The starting design is a 121-residue nanobody set against a FeoA-like domain-containing protein from Bacillota. Its CDR2 and the adjoining framework run along a target strand, while residues from all three CDRs meet a neighbouring helix.

Target sequence: MPLTMASPGKEVKVVDIRDCGDIRRRLLDMGLVNGTAVRVISRNASSLLIGVNHTRLVLDFGLAYRILVQ

Starting design: QVQLQESGGGLVQPGGSLRLSCAASGRIDSDLYMSWFRQAPGKEREFVATAVKNYGILFYADSVQGRFTVSRDNAKNTVYLQMNSLKPEDTAVYYCAITRLPRRAESALYWGQGTQVTVSS

Predicted complex (target, then binder):
Amino acid sequence: MPLTMASPGKEVKVVDIRDCGDIRRRLLDMGLVNGTAVRVISRNASSLLIGVNHTRLVLDFGLAYRILVQ
Amino acid sequence: QVQLQESGGGLVQPGGSLRLSCAASGRIDSDLYMSWFRQAPGKEREFVATAVKNYGILFYADSVQGRFTVSRDNAKNTVYLQMNSLKPEDTAVYYCAITRLPRRAESALYWGQGTQVTVSS
């Protein structure tokens, strides 16, 4: 499912990033590789705050939608 | 060749605020990151924050999320670090770097000279 549909507070794992271009490379540089555990912390009107490997990542919903989790 | 100049450091009381700036001279490849790092006395440099050029992606160390805000002005080739609710543990020299990987100091191609931030009563 897209990361934007994950329940807040629940740990999910990255399965894939649905983009072949520069956005995929940027997200991989941030540690969003397959198998990485992520947790949605909060949402606002336009973006998602997630926890990844002792860091926090703020993503626009359009970017977060491209990240598939299970 | 890129030169980085940090500014905005100083002495502030706990709970106070500072805004750091890092201006880059020269061209920076779009593949690279402008990242903030800090180094407290006797410790290794640690990642603080990155704002990714041309994307709505902000990346923070856990220790500063919610208190620090990173931003970027592409027209001025400048990144900012707004530091709120400062704590004594934030005392460090803050460095701007151009890096291949956003949180990996060892991937840095260029470093600024650093700006001292001291949080003390």

All structures and binding effects here come from computational prediction, not laboratory measurement. Residues are numbered sequentially along each chain, not by an antibody scheme.

Binder G56, L58, Y60 and D62 pair their backbones with target D60, V58, R56 and H54, respectively. Binder Y33 and Y55 lie against the helix bearing target D22, R26, D29 and M30. Mutations always refer to the binder, and each variant is built on and compared with the best design so far.

Q: Does F59L make this nanobody a better binder?

A: Yes, it is predicted to. In CDR2, leucine touches the same target residues as phenylalanine, M30, T55 and L57, and binder I57 now reaches M30 too. The smaller side chain may fit more comfortably between helix and strand. F59L is carried forward.

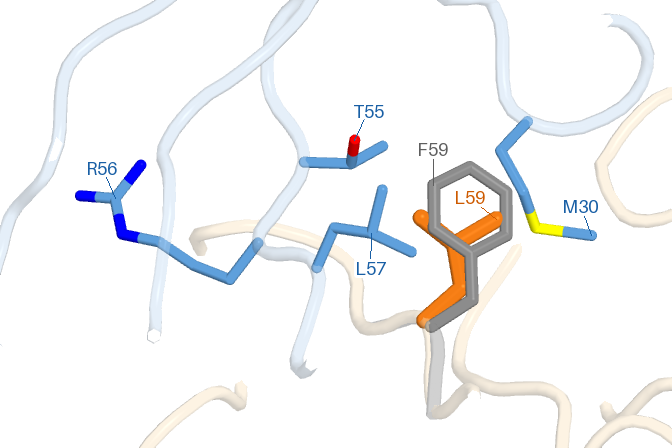
F59L beside target M30, T55, R56 and L57, with the old side chain gray, the new one orange and target residues blue. Dashes in these pictures mark polar contacts in a single prediction; only those that persist from model to model count as bonds in the text.

Q: We need to at least match the best design so far. Does L58I with P102R clear that bar?

A: No, it is predicted to fall far short. Binder L58 rests on target V58, and CDR3's P102 on target D29 and M30. With both replaced, the nanobody cannot be placed reliably, so no new contacts explain the loss or single out either mutation.

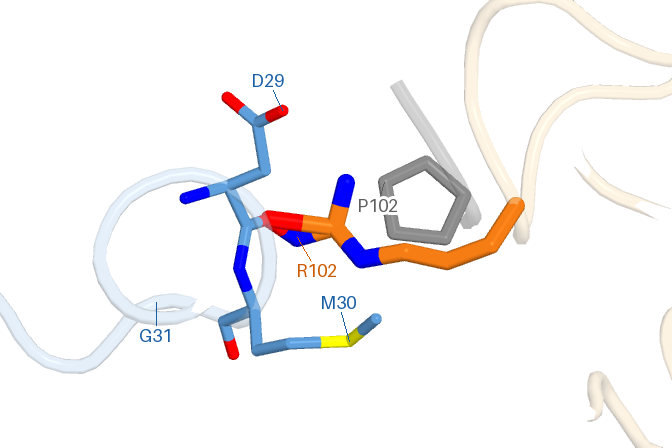
P102R with target D29, M30 and G31.

Q: What happens to binding when the binder carries L32N and L59F?

A: Modelled binding deteriorates. Either residue at CDR1 position 32 only grazes target R26. Phenylalanine returns to the same neighbours, but binder I57 loses target M30, suggesting that the reversal is the cost.

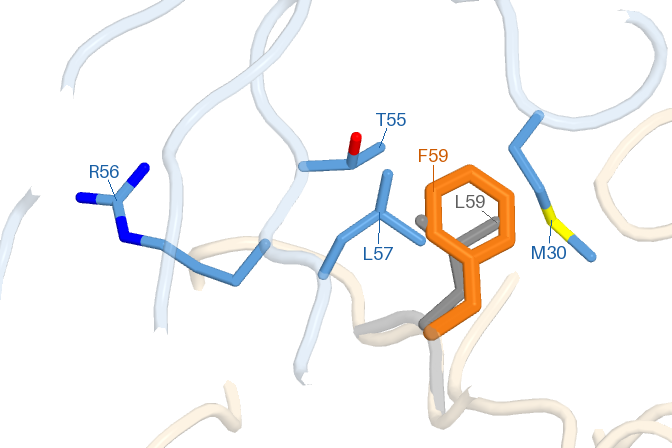
L59F with target M30, T55, R56 and L57.

Q: Any binding penalty from L58N?

A: Yes, a predicted penalty. Asparagine keeps the backbone hydrogen bond to target V58 but loses leucine's side-chain packing there. A polar amide is probably a poor cover for a nonpolar valine.

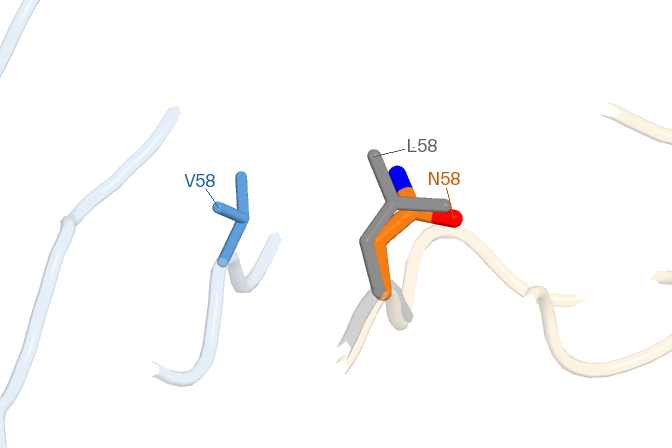
L58N beside target V58.

Q: If L58T and R103G were the only differences, would binding remain the same?

A: No, it would be expected to decrease. Threonine also keeps the backbone bond without nestling against target V58, perhaps because it is too short. In CDR3, glycine gives up arginine's faint contacts around target M30 and T55, which may contribute.

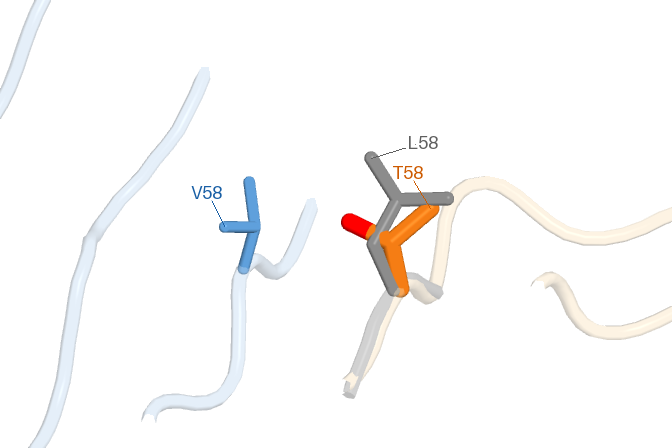
L58T beside target V58.

Q: Would I57L with R103Y help or hurt the interaction?

A: Neither, really, in the prediction. Leucine at CDR2 position 57 keeps target L59 and L63 and trades M30 for L27, while binder Y103 settles against M30. Binder G56 loses its backbone bond to target D60. Gains and losses may cancel, and neither mutation is kept.

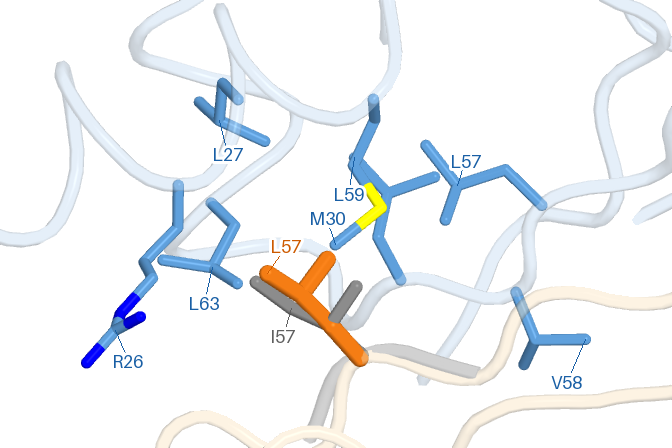
I57L among target residues including L27, M30, L59 and L63.

Q: Does Y33G make a better binder?

A: No, a far worse one is predicted. This CDR1 tyrosine hydrogen-bonds to target R26 and D29 and lies against both, as well as M30. Glycine has no side chain to do either job, and no dependable bound arrangement emerges, suggesting that the ring is an anchor.

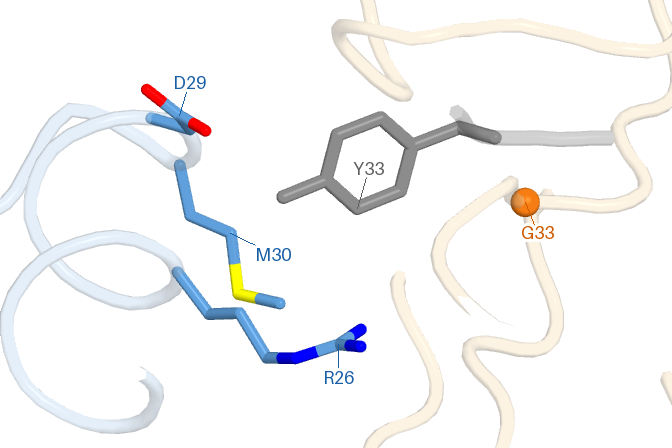
Y33G with target R26, D29 and M30.

Q: Is a variant with D31E and R103P at least as good as the best design so far?

A: No, its computed binding falls far short. Binder D31's backbone hydrogen bond to target R26 fades to a glancing contact, and proline loses arginine's light touches. Binder Y33 also loses its hold on target D29 and its packing against R26. Either mutation might distort the loops around that tyrosine.

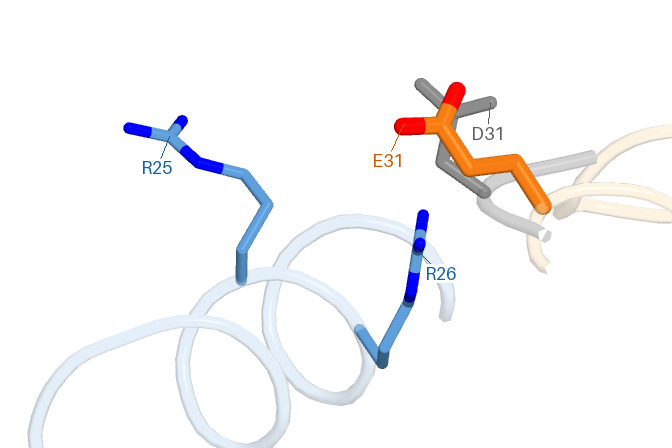
D31E with target R25 and R26.

Q: What happens to binding with Y33W and R103T?

A: It is predicted to stay level. Tryptophan still covers target R26, D29 and M30, keeping the hydrogen bond to D29 but not R26, while threonine just brushes target T55. Binder L32 gains a backbone bond to R26, though binder Y55 lets go of target D22 and R26. Another large aromatic seems acceptable at position 33, but the pair is not kept.

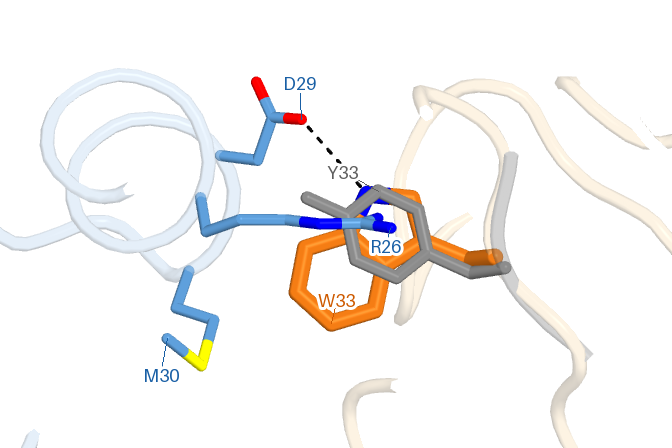
Y33W with target R26, D29 and M30.

Q: Is there a binding penalty for L58D?

A: Yes, the prediction shows one. Again the backbone bond to target V58 survives and the side-chain contact goes. Binder D31 gains a salt bridge to target R25, as in the asparagine and threonine variants, but also approaches the like-charged target D22. Apparently this does not make up for the lost hydrophobic contact.

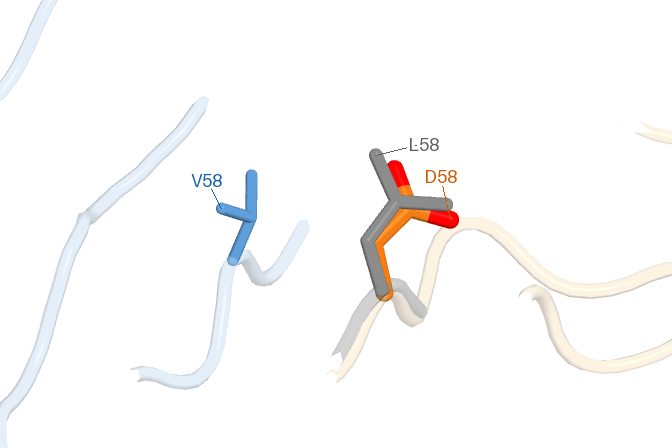
L58D beside target V58.

Q: With I57T and R100K as the only differences, would binding stay the same?

A: No, modelled binding would decrease. Isoleucine reaches target M30, L59 and L63, whereas threonine meets only target L57, and binder G56 loses its bond to target D60. In CDR3, lysine drops arginine's slight touch on target D29. A small polar residue probably underfills the hydrophobic patch, though the two effects are not separated.

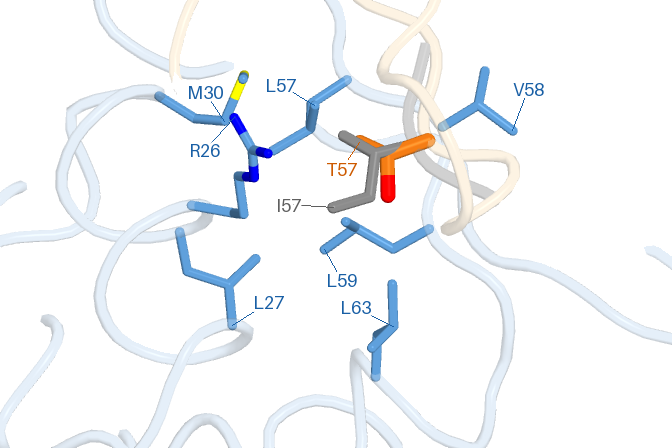
I57T among target residues including M30, L57, L59 and L63.

Q: Would D31S with L59F help or hurt?

A: Hurt, according to the prediction. Serine preserves the backbone bond to target R26, and phenylalanine touches the same residues as leucine, so the contacts offer no explanation. The result does agree with the earlier preference for leucine at binder position 59.

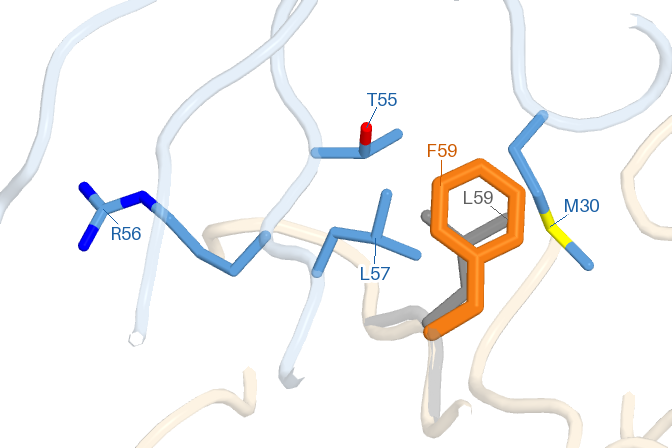
L59F beside target M30, T55, R56 and L57.

Q: Do L101F and P102S make this a better binder?

A: No, a worse one is expected. In CDR3, phenylalanine leans on target D29 as leucine does, while serine replaces proline's packing against D29 and M30 with hydrogen bonds to D29. Binder R103 gains contacts, but binder Y33 loses target R26 and M30. The altered loop may unsettle that tyrosine.

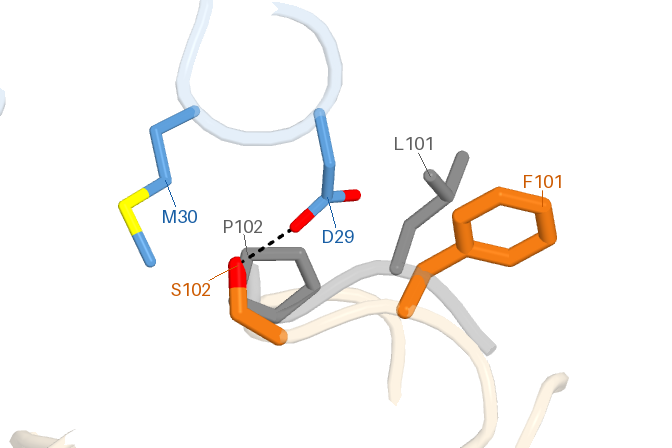
L101F and P102S with target D29 and M30.

Q: The bar is still the F59L design. Does adding I57M and R103S clear it?

A: Yes, the variant is predicted to surpass it. Methionine keeps target L59 and L63 and exchanges M30 for R26 and L27, while serine makes no lasting contact. Binder F47 gains target T55 and binder Y55 gains L63, although binder Y33 loses M30. Flexible, nonpolar methionine may fit this patch better, but removing arginine could also matter. Both mutations are carried forward.

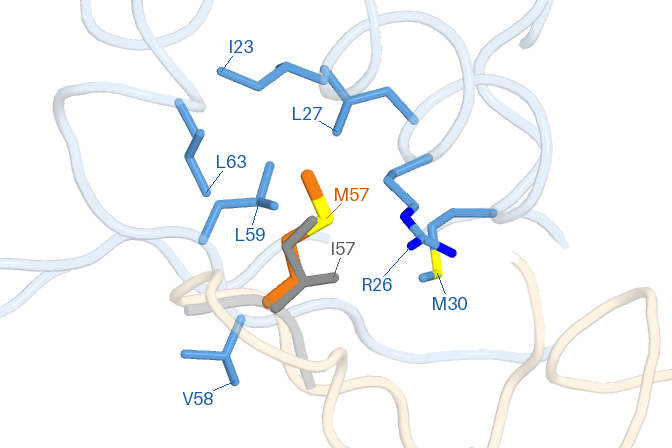
I57M among target residues including R26, L27, L59 and L63.

Q: What happens to binding when the binder carries Y55F and L59I?

A: Computed binding deteriorates sharply. Without its hydroxyl, CDR2 residue 55 loses the hydrogen bond to target D22, and its contact with target L63 goes too. Isoleucine keeps leucine's partners. The missing bond is a plausible cause, though isoleucine's branching near the backbone could also fit poorly.

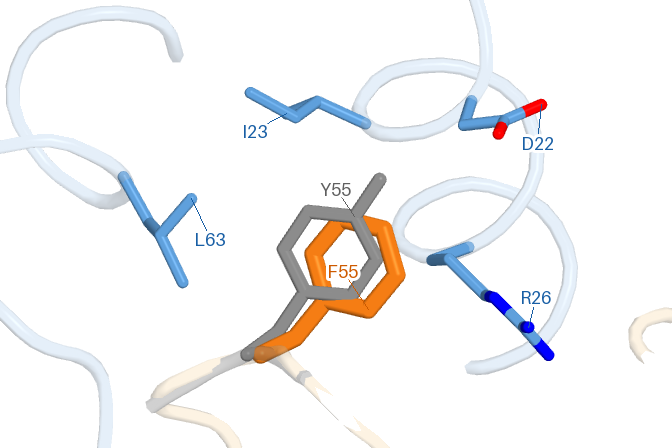
Y55F with target D22, I23, R26 and L63.

Q: Any penalty from L32N alone?

A: None is predicted, and no bonus either. Both side chains merely skim target R26, which supports L59F as the cause of the earlier paired loss. Leucine stays.

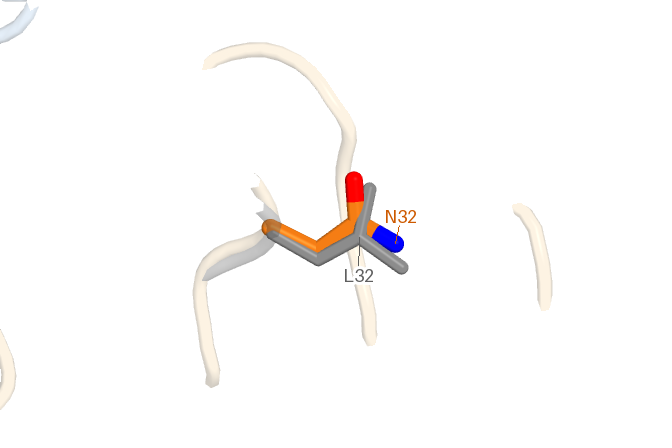
L32N, with no target residue close enough to draw.

Q: If G56Y and L101K were the only differences, would binding remain the same?

A: No, it would be expected to increase. In CDR2, tyrosine retains glycine's backbone bond to target D60 and adds a ring lying across target S47, V58 and D60. In CDR3, lysine replaces leucine's nonpolar contact with a salt bridge to target D29. Binder Y33 and M57 both pick up target M30. Either mutation could supply the gain, and both are kept.

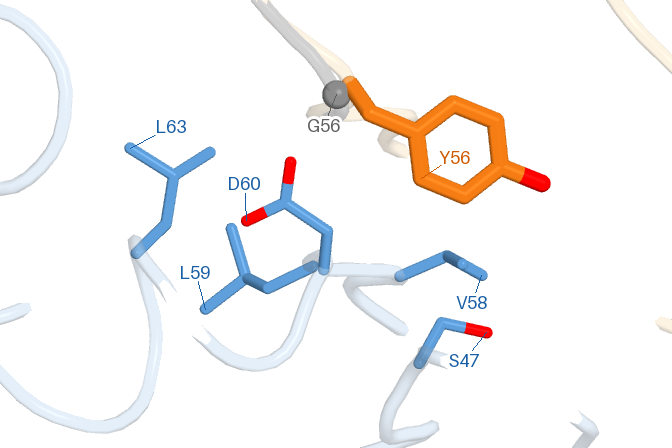
G56Y among target residues including S47, V58 and D60.

The best design overall carries G56Y, I57M, F59L, L101K and R103S. It is predicted to bind far better than the start, with a confidently modelled interface.

Final design: QVQLQESGGGLVQPGGSLRLSCAASGRIDSDLYMSWFRQAPGKEREFVATAVKNYYMLLYADSVQGRFTVSRDNAKNTVYLQMNSLKPEDTAVYYCAITRKPSRAESALYWGQGTQVTVSS

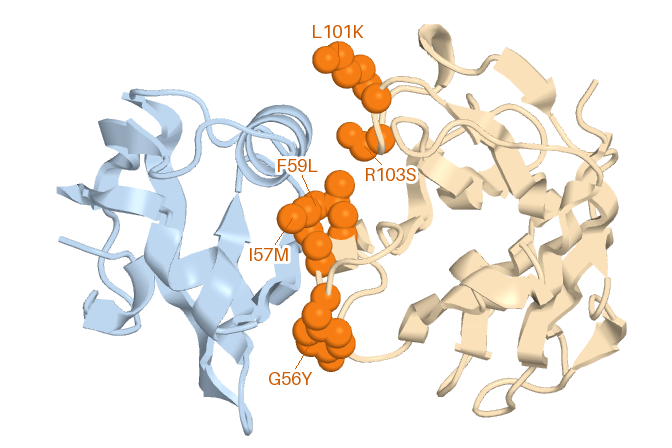
The final complex, with the target pale blue, the binder pale orange and side chains that differ from the start as orange spheres.

So what does this target want? Along its strand, the predictions favor backbone pairing backed by hydrophobic side chains: leucine at binder position 58 over target V58, leucine rather than phenylalanine at 59, and a sizeable nonpolar residue such as methionine at 57. Against the helix, they favor a large hydrogen-bonding aromatic at binder position 33, with Y55 and P102 retained. Binder Y56 over the strand and K101 opposite target D29 are favored as a pair, as are M57 and S103. Binder positions 32 and 103 contribute little direct contact.

The changes to avoid, by these predictions, are stripping the ring from position 33 and putting short polar residues at 58 or, probably, 57. The combinations L58I with P102R, D31E with R103P, and Y55F with L59I carry large predicted costs, though each mutation's share is unresolved.